# Substitutions in a nanobody designed against a Vibrio type VI secretion lipoprotein

Target, a type VI secretion system-associated lipoprotein from Vibrio: MRGIWLAFITAFLFGCSSDPVPTYTTQTFGIKADATINPSSTSKGNPVVVRLYQLTAKQVFLQAPFIDLFNQDEQVLSSSLISKQVLPIVIPSSNTTVEFDLNKDTLFLAVFVEFANYQQSEPKVISALPTEAEQYLQLNLIGNKAAFETITPDTGWW

Starting nanobody (VHH): QVQLVESGGGVVQTGDSLMLSCTVSGHIFSDHMMGWFRQTPRKQREFVAAIDADGSMKIYGNSVKGRFTVSRDNAKNMVYLRMNSLKPEDTAVYFCAVPANKDYQSLLPEKYDYWGQGTQVTVSS

Predicted starting complex, target first:
């Protein structure tokens, strides 16, 4: 009847060994804008503000009206919002790379583009994180539209 | 009253690394974005890299991504640019800069109010 006590002690020792999960990892995010972004009455593009959200869920973001996100995004996104970052203003004909701290709990990356002609624009884009470790999302801005592209970096070249 | 001083420039070979430093004196700019720019004699200033106030967001121009890393130490009022895999095309005077308005986030040189004197980086073939 003494073997049961030794089994309990051994079971407690097995539960103490695991590597910590980092709170944040460095994530790459591309931004590519063509010459026509955020157009005025001319064909010339204009600078545009882009907000980057880290979210736990997509439903509230997808359903939110432009004006509600523009004025009250943190209240609207509420418990789904992990973090918000306002990117430096995006200029026509630009191509940049952003590195940011990705929270371990983030399930979706979302972008809200403050297009001036928002009623005739596609200002919201959201994606789950890429499943391959080396992949990252690029935001492509063309005219009044925003879209994500998944980038797979070349291995061993360039 | 606000002064920025770059250091760490020099003459190096293709493939070498350098680290530039920028010291900010006067006010503590721990709540401001900081930018790195470069200029050759015949060209306008080119955006190189930027870092937000807490260092959580870093932005790179396409010509330097994967080779350059920007960082900051707000306790020391310093901003750094580590330049790896240097090319002759990286030869330029490098400047650090800060906008006066902490709410301004732009990569355009004309949106930056305070500039250092610059430090020369020369990359030989």
């Amino acid at each position: 009847m003494r073997g049961i006590w030794l089994a309990f002690i051994t079971a407690f020792l097995f539960g103490c060994s695991s590597d910590p999960v980092p709170t944040y990892t460095t994530q790459t995010f591309g931004i590519k804008a063509d010459a026509t972004i955020n157009p005025s009455s001319t064909s010339k593009g204009n600078p545009v503000v882009v907000r980057l959200y880290q979210l736990t869920a997509k439903q509230v973001f997808l359903q939110a009206p432009f004006i509600d996100l523009f004025n009250q995004d943190e209240q609207v996104l509420s418990s789904s919002l992990i973090s918000k970052q306002v990117l430096p203003i995006v200029i026509p004909s630009s191509n940049t790379t952003v590195e940011f701290d990705l929270n371990k709990d983030t399930l979706f990356l979302a972008v809200f583009v403050e297009f001036a002609n928002y009623q005739q624009s596609e200002p919201k884009v959201i994606s789950a994180l890429p499943t391959e470790a080396e992949q990252y999302l690029q935001l492509n801005l063309i005219g009044n539209k925003a879209a994500f592209e998944t980038i797979t970096p070349d291995t061993g070249w360039w | 009253q606000v002064q920025l001083v770059e250091s760490g420039g020099g003459v190096v070979q293709t493939g070498d690394s350098l680290m530039l430093s920028c010291t900010v004196s006067g006010h503590i700019f721990s709540d401001h974005m900081m930018g790195w720019f470069r200029q050759t004699p015949r060209k306008q200033r080119e955006f190189v890299a930027a870092i937000d106030a807490d260092g959580s967001m870093k932005i790179y121009g396409n010509s330097v991504k994967g080779r350059f890393t920007v960082s900051r130490d707000n306790a020391k009022n310093m901003v750094y640019l580590r330049m790896n895999s240097l090319k002759p095309e990286d030869t330029a005077v490098y400047f650090c800069a800060v906008p006066a308005n902490k709410d301004y986030q732009s990569l355009l040189p004309e949106k930056y109010d305070y500039w250092g004197q610059g430090t020369q980086v020369t990359v030989s073939s």

The site comprised two strand segments of the target, Q85–V86 and N95–D101, the loop residues L87, P88, I89 and I91 between them, and nearby T26 and Y136. The nanobody's CDR2 and adjoining framework ran along T97–D101, pairing backbone to backbone, while CDR3 lay against the loop. Numbering is sequential along each chain, with no antibody scheme applied.

All structures and effects on binding came from a prediction model, and nothing was measured. Each step altered the reference, meaning the best design so far, and was compared with it. All substitutions were in the nanobody.

## Step 1: L107I

L107 in CDR3 rested on the target's P88. With isoleucine there, predicted affinity was lower, and the starting design remained the reference. I107 touched I91 instead of P88, suggesting that branching closer to the backbone suited the proline ring less well.

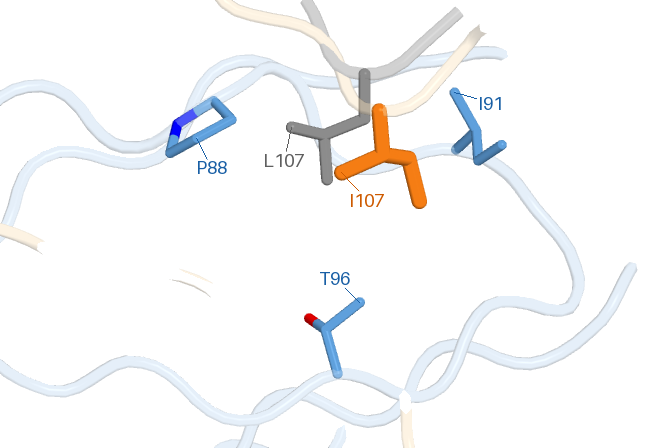
L107I near target P88, I91 and T96, with the old side chain in gray, the new one in orange and target residues in blue. Dashes in these pictures mark polar contacts in a single prediction; the text follows the consensus of the predictions, so the two can differ.

## Step 2: I59L

I59 in CDR2 lay against target P88, T96 and V98. Leucine made the nanobody far less likely to bind, by the model, and was dropped. No reliable pose emerged. As the two residues are isomers, this spot probably depended on shape as well as hydrophobicity.

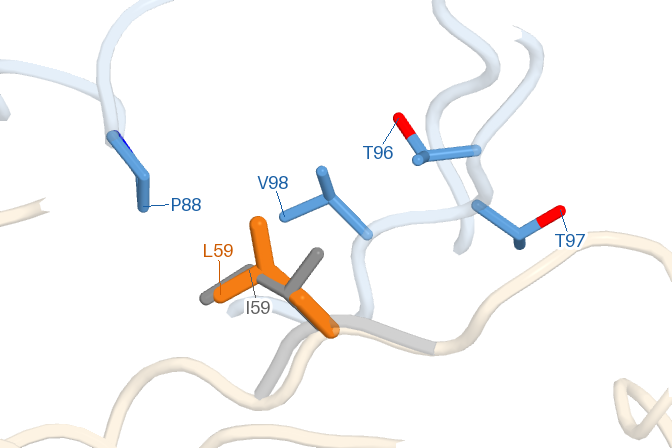
I59L beside target P88, T96, T97 and V98.

## Step 3: K58Y

K58 in CDR2 formed a backbone-to-backbone hydrogen bond with target E99. Predicted binding was greatly reduced with tyrosine, so lysine stayed. The model could not place the variant with confidence. Tyrosine has the same backbone groups, so the likelier causes were its bulk or the loss of positive charge near the acidic E99 and D101.

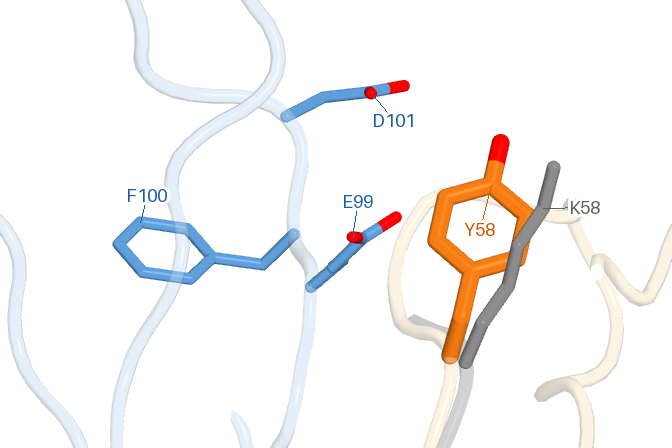
K58Y beside target E99, F100 and D101.

## Step 4: L108V

L108 in CDR3 touched target I91. Predicted affinity was higher with valine, and this variant became the reference. V108 still met I91. The smaller hydrophobic side chain may have fitted more easily, but the unchanged contact did not explain the gain.

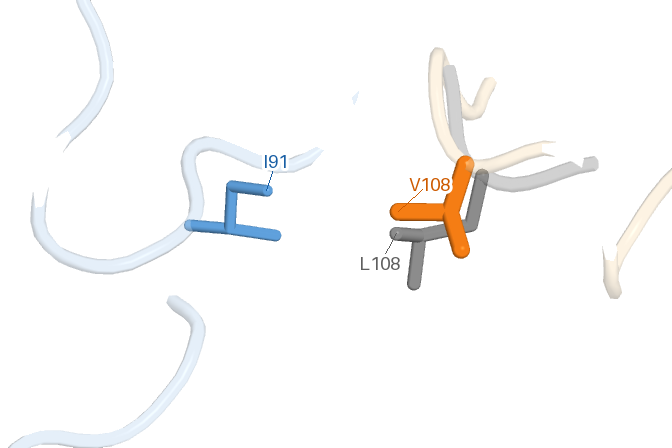
L108V against target I91.

## Step 5: Q105L

Q105 in CDR3 lay on target P88, and its backbone hydrogen-bonded to that of I89. Leucine sharply reduced predicted binding and was not kept.

L105 still touched P88 but lost the I89 bond. Farther away, the framework lost Y60's backbone bond to target T97 and the contacts of N62 with N95 and K65 with T97. Nanobody S56 gained contacts with Q85 and D101, and M57 with Q85. The whole nanobody appeared to have tilted away from one end of the strand.

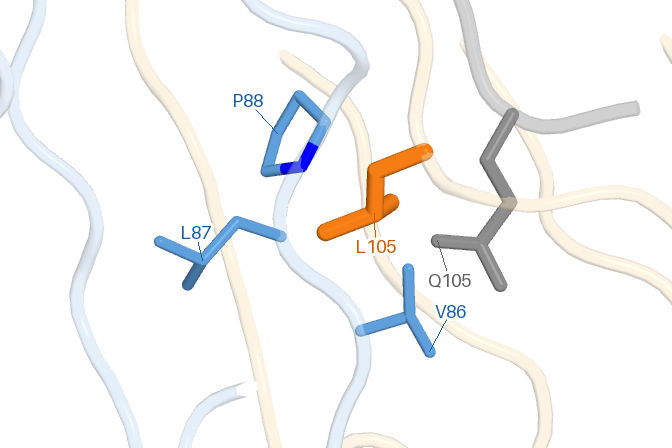
Q105L near target V86, L87 and P88.

## Step 6: S30K

S30 in CDR1 had no stable contact with the target. Predicted binding was essentially unchanged with lysine, and the reference stood. K30 made no lasting contact either, consistent with a position outside the interface.

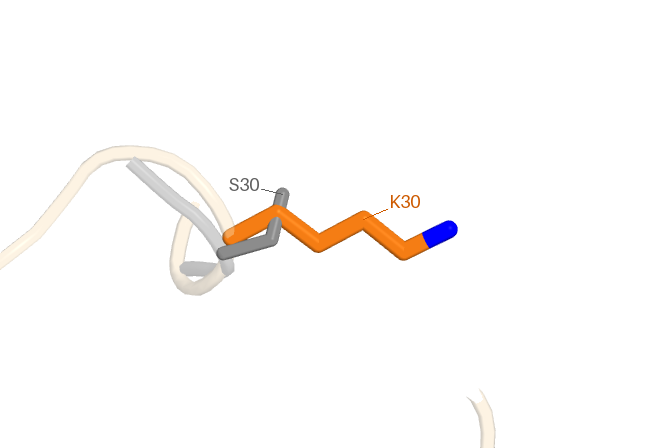
S30K, with no target residue close enough to be drawn.

## Step 7: S56D and Q105R

S56 in CDR2 paired its backbone with target D101, while Q105 engaged P88 and I89. The double variant was much less likely to bind, by the model, and was set aside. Its pose was uncertain. Aspartate may have been repelled by D101, or arginine may have suited the nonpolar loop poorly, but the two effects could not be separated.

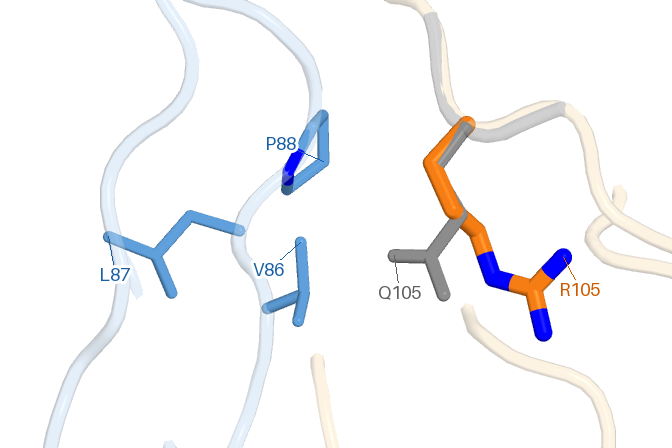
Q105R near target V86, L87 and P88, with the variant laid onto the earlier design's pose.

## Step 8: P99D and Q105Y

Both positions were in CDR3, where P99 had no steady target contact and Q105 met P88 and I89. Predicted affinity was far lower, and neither substitution was retained.

D99 stayed clear of the target, and Y105 lay against I89. The backbone bond to I89 passed to nanobody Y104, S106 settled on P88, and L107 moved from P88 to I91. CDR3 seemed to have slipped along the target, which could have followed from either the bulky ring or the loss of proline's rigidity.

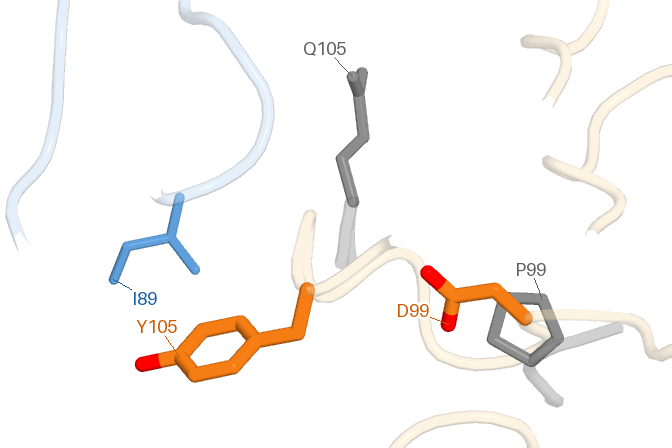
Q105Y and P99D with target I89, the old binder laid onto the new pose.

## Step 9: K58L

Leucine replaced K58, the backbone partner of target E99. Predicted binding was strongly reduced, leaving the reference as it was. No dependable pose was found. Since leucine is smaller than tyrosine, lost charge now seemed a better common explanation than bulk.

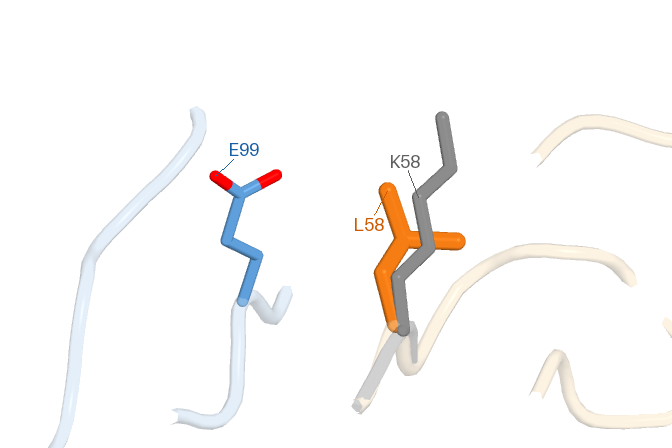
K58L beside target E99, with the variant laid onto the earlier design's pose.

## Step 10: S56D and S106A

S56 was backbone-bonded to target D101, and S106 in CDR3 only grazed P88 and I89. The pair made binding far less likely, by the model, and was discarded. Again there was no trustworthy pose. Both variants containing S56D had behaved this way, which suggested repulsion from D101, although S56D was not tested alone.

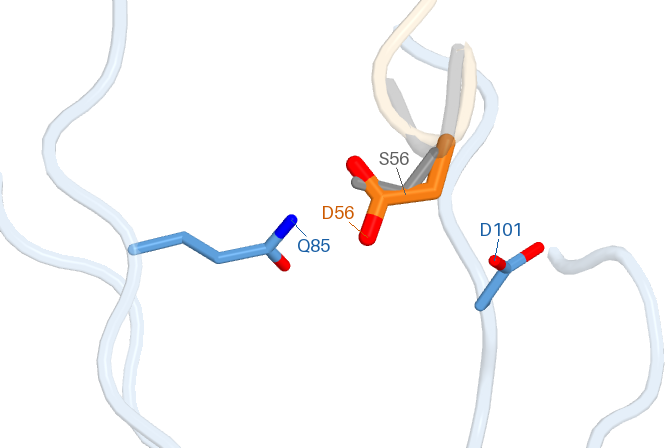
S56D near target Q85 and D101, with the variant laid onto the earlier design's pose.

## Step 11: M57L

In the reference, M57 of CDR2 contacted target P88 and V98. Leucine left predicted affinity about the same and was not adopted. L57 leaned on Q85 and L87 instead. Nanobody S56 lost its backbone bond to D101, while K65 gained a hydrogen bond to target Y136, so gains and losses may have balanced.

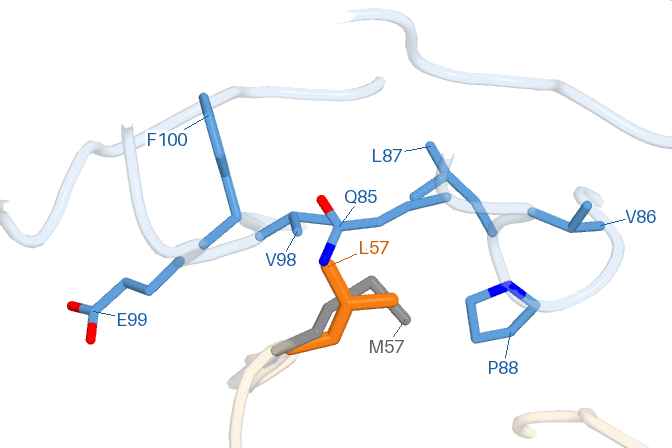
M57L among target residues including Q85, L87, P88 and V98.

## Step 12: I59S and Q105I

I59 covered target P88, T96 and V98, and Q105 held P88 and I89. Changing both lowered predicted affinity greatly, and the reference was kept.

S59 exchanged its packing for a hydrogen bond to the T97 backbone, while I105 preserved both of glutamine's contacts. Nanobody S56 and M57 gained contacts around Q85 and D101, but Y60 lost its bond to T97, N62 left N95 and V108 left I91. Lost hydrophobic packing at 59 was a plausible cause, though the shift also resembled that seen with Q105L alone.

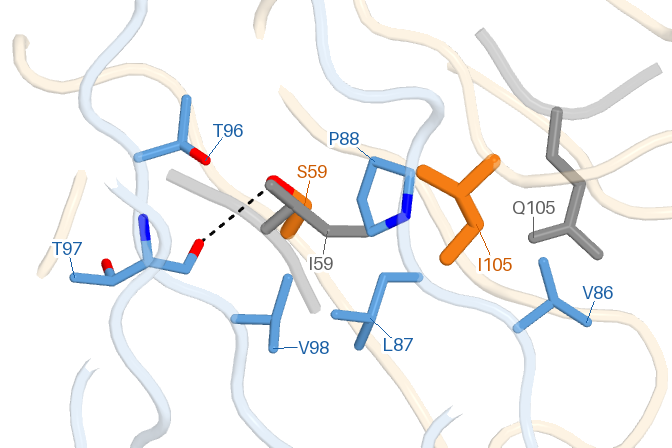
I59S and Q105I near target V86–P88 and T96–V98.

## Step 13: K58T and S106N

K58 paired with the target's E99 backbone, and S106 lightly brushed P88 and I89. Predicted binding was heavily reduced, and the pair was dropped. The model settled on no convincing pose. This matched the other uncharged replacements at 58, but asparagine could also have contributed.

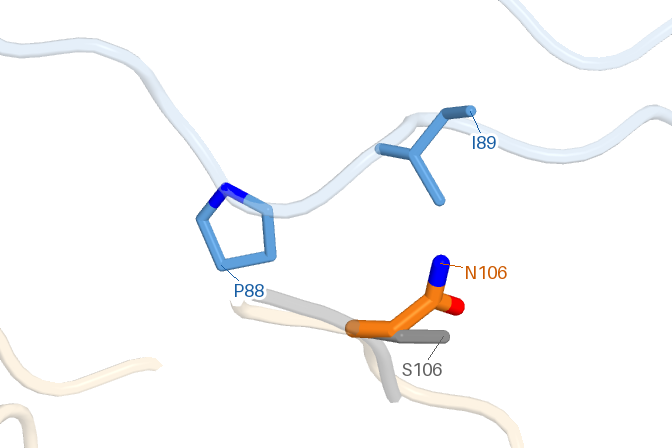
S106N near target P88 and I89, with the variant laid onto the earlier design's pose.

## Step 14: K58R and K102T

K58 had its backbone bond to target E99, while K102 in CDR3 had no persistent target contact. Predicted binding was improved, and both substitutions joined L108V in the new reference.

R58 kept the backbone bond, lay against E99 and formed salt bridges with both E99 and D101. T102 made no stable contact. Arginine's long reach and broad charged group offered the likeliest explanation, although neither substitution was tested separately.

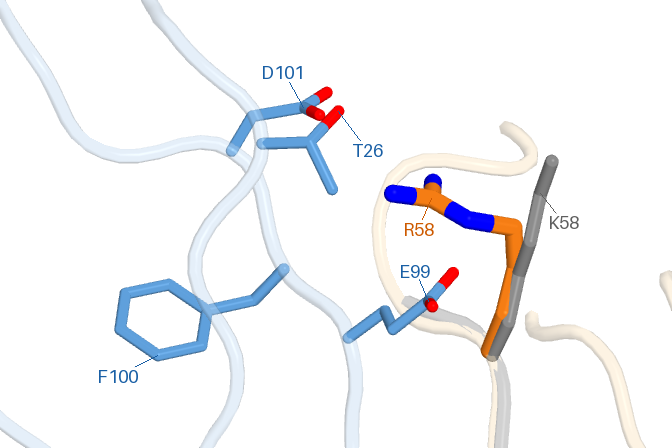
K58R near target T26, E99, F100 and D101.

## Step 15: S30K and Q105L

S30 still lay away from the target, and Q105 still engaged P88 and I89. This combination was less likely to bind than the new reference, by the model, and was not carried forward.

K30 found no partner, and L105 kept P88 but lost the I89 bond. Framework residues Y60, N62 and K65 again lost their contacts with T97 or N95, while S56 gained contacts with Q85 and D101, and M57 with F100. The resemblance to step 5 pointed toward leucine.

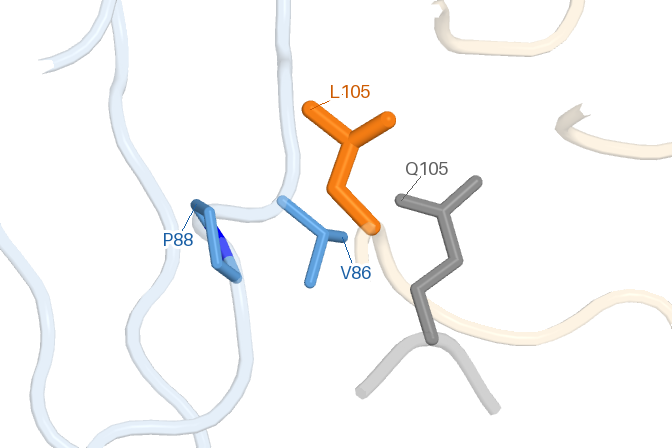
Q105L near target V86 and P88.

## Step 16: Q105L

Q105, the partner of target P88 and I89, was replaced alone in the reference containing R58. Predicted affinity was lower, though by less than in step 5, and glutamine stayed.

The I89 bond disappeared again, along with Y60's bond to T97 and the packing of N62 on N95 and R58 on E99. New contacts from nanobody S56 to D101 and K65 to T97 apparently did not compensate. Leucine was thus enough to cause a loss without S30K, probably by shifting how CDR3 sat.

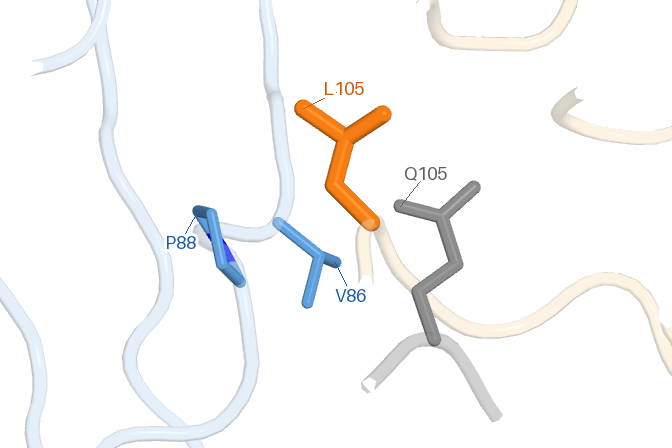
Q105L beside target V86 and P88.

## The resulting design

The best design came from step 14 and carried K58R, K102T and L108V. Its interface was modelled with confidence, and its predicted affinity was higher than at the start.

Final nanobody: QVQLVESGGGVVQTGDSLMLSCTVSGHIFSDHMMGWFRQTPRKQREFVAAIDADGSMRIYGNSVKGRFTVSRDNAKNMVYLRMNSLKPEDTAVYFCAVPANTDYQSLVPEKYDYWGQGTQVTVSS

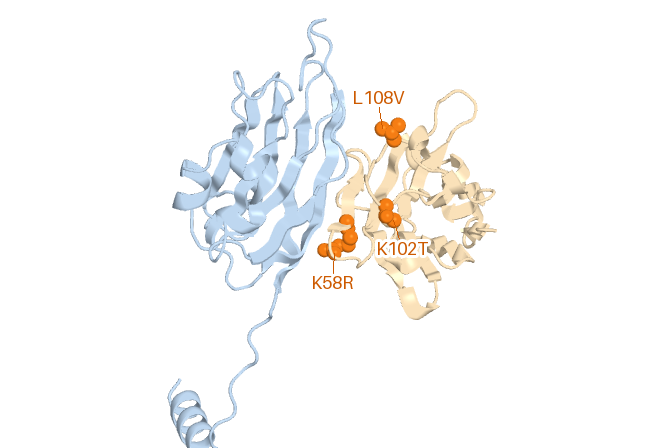
The whole final complex, with the target in pale blue, the nanobody in pale orange and the side chains that differ from the start as orange spheres.

## What this target wants from a binder

The predictions favored a binder that paired with the target's strand, through backbone bonds from S56, R58 and Y60 to D101, E99 and T97. Beside the acidic E99 and D101, position 58 called for a long, positively charged side chain, with arginine in the best design. Position 59 favored isoleucine against P88, T96 and V98, while 57 accepted methionine or leucine.

On the target's nonpolar loop, the model preferred leucine at 107 against P88 and the smaller valine at 108 against I91. It also favored glutamine at 105, even though that residue's hydrogen bond to I89 came from its backbone. Every variant that replaced it had reduced predicted binding, often losing framework contacts with N95 and T97 too.

The predictions argued against uncharged residues at 58, leucine at 59 or 105 and, less certainly, aspartate at 56. Even a swap between isomers mattered at 59 and 107, whereas lysine at the outlying position 30 made no evident difference.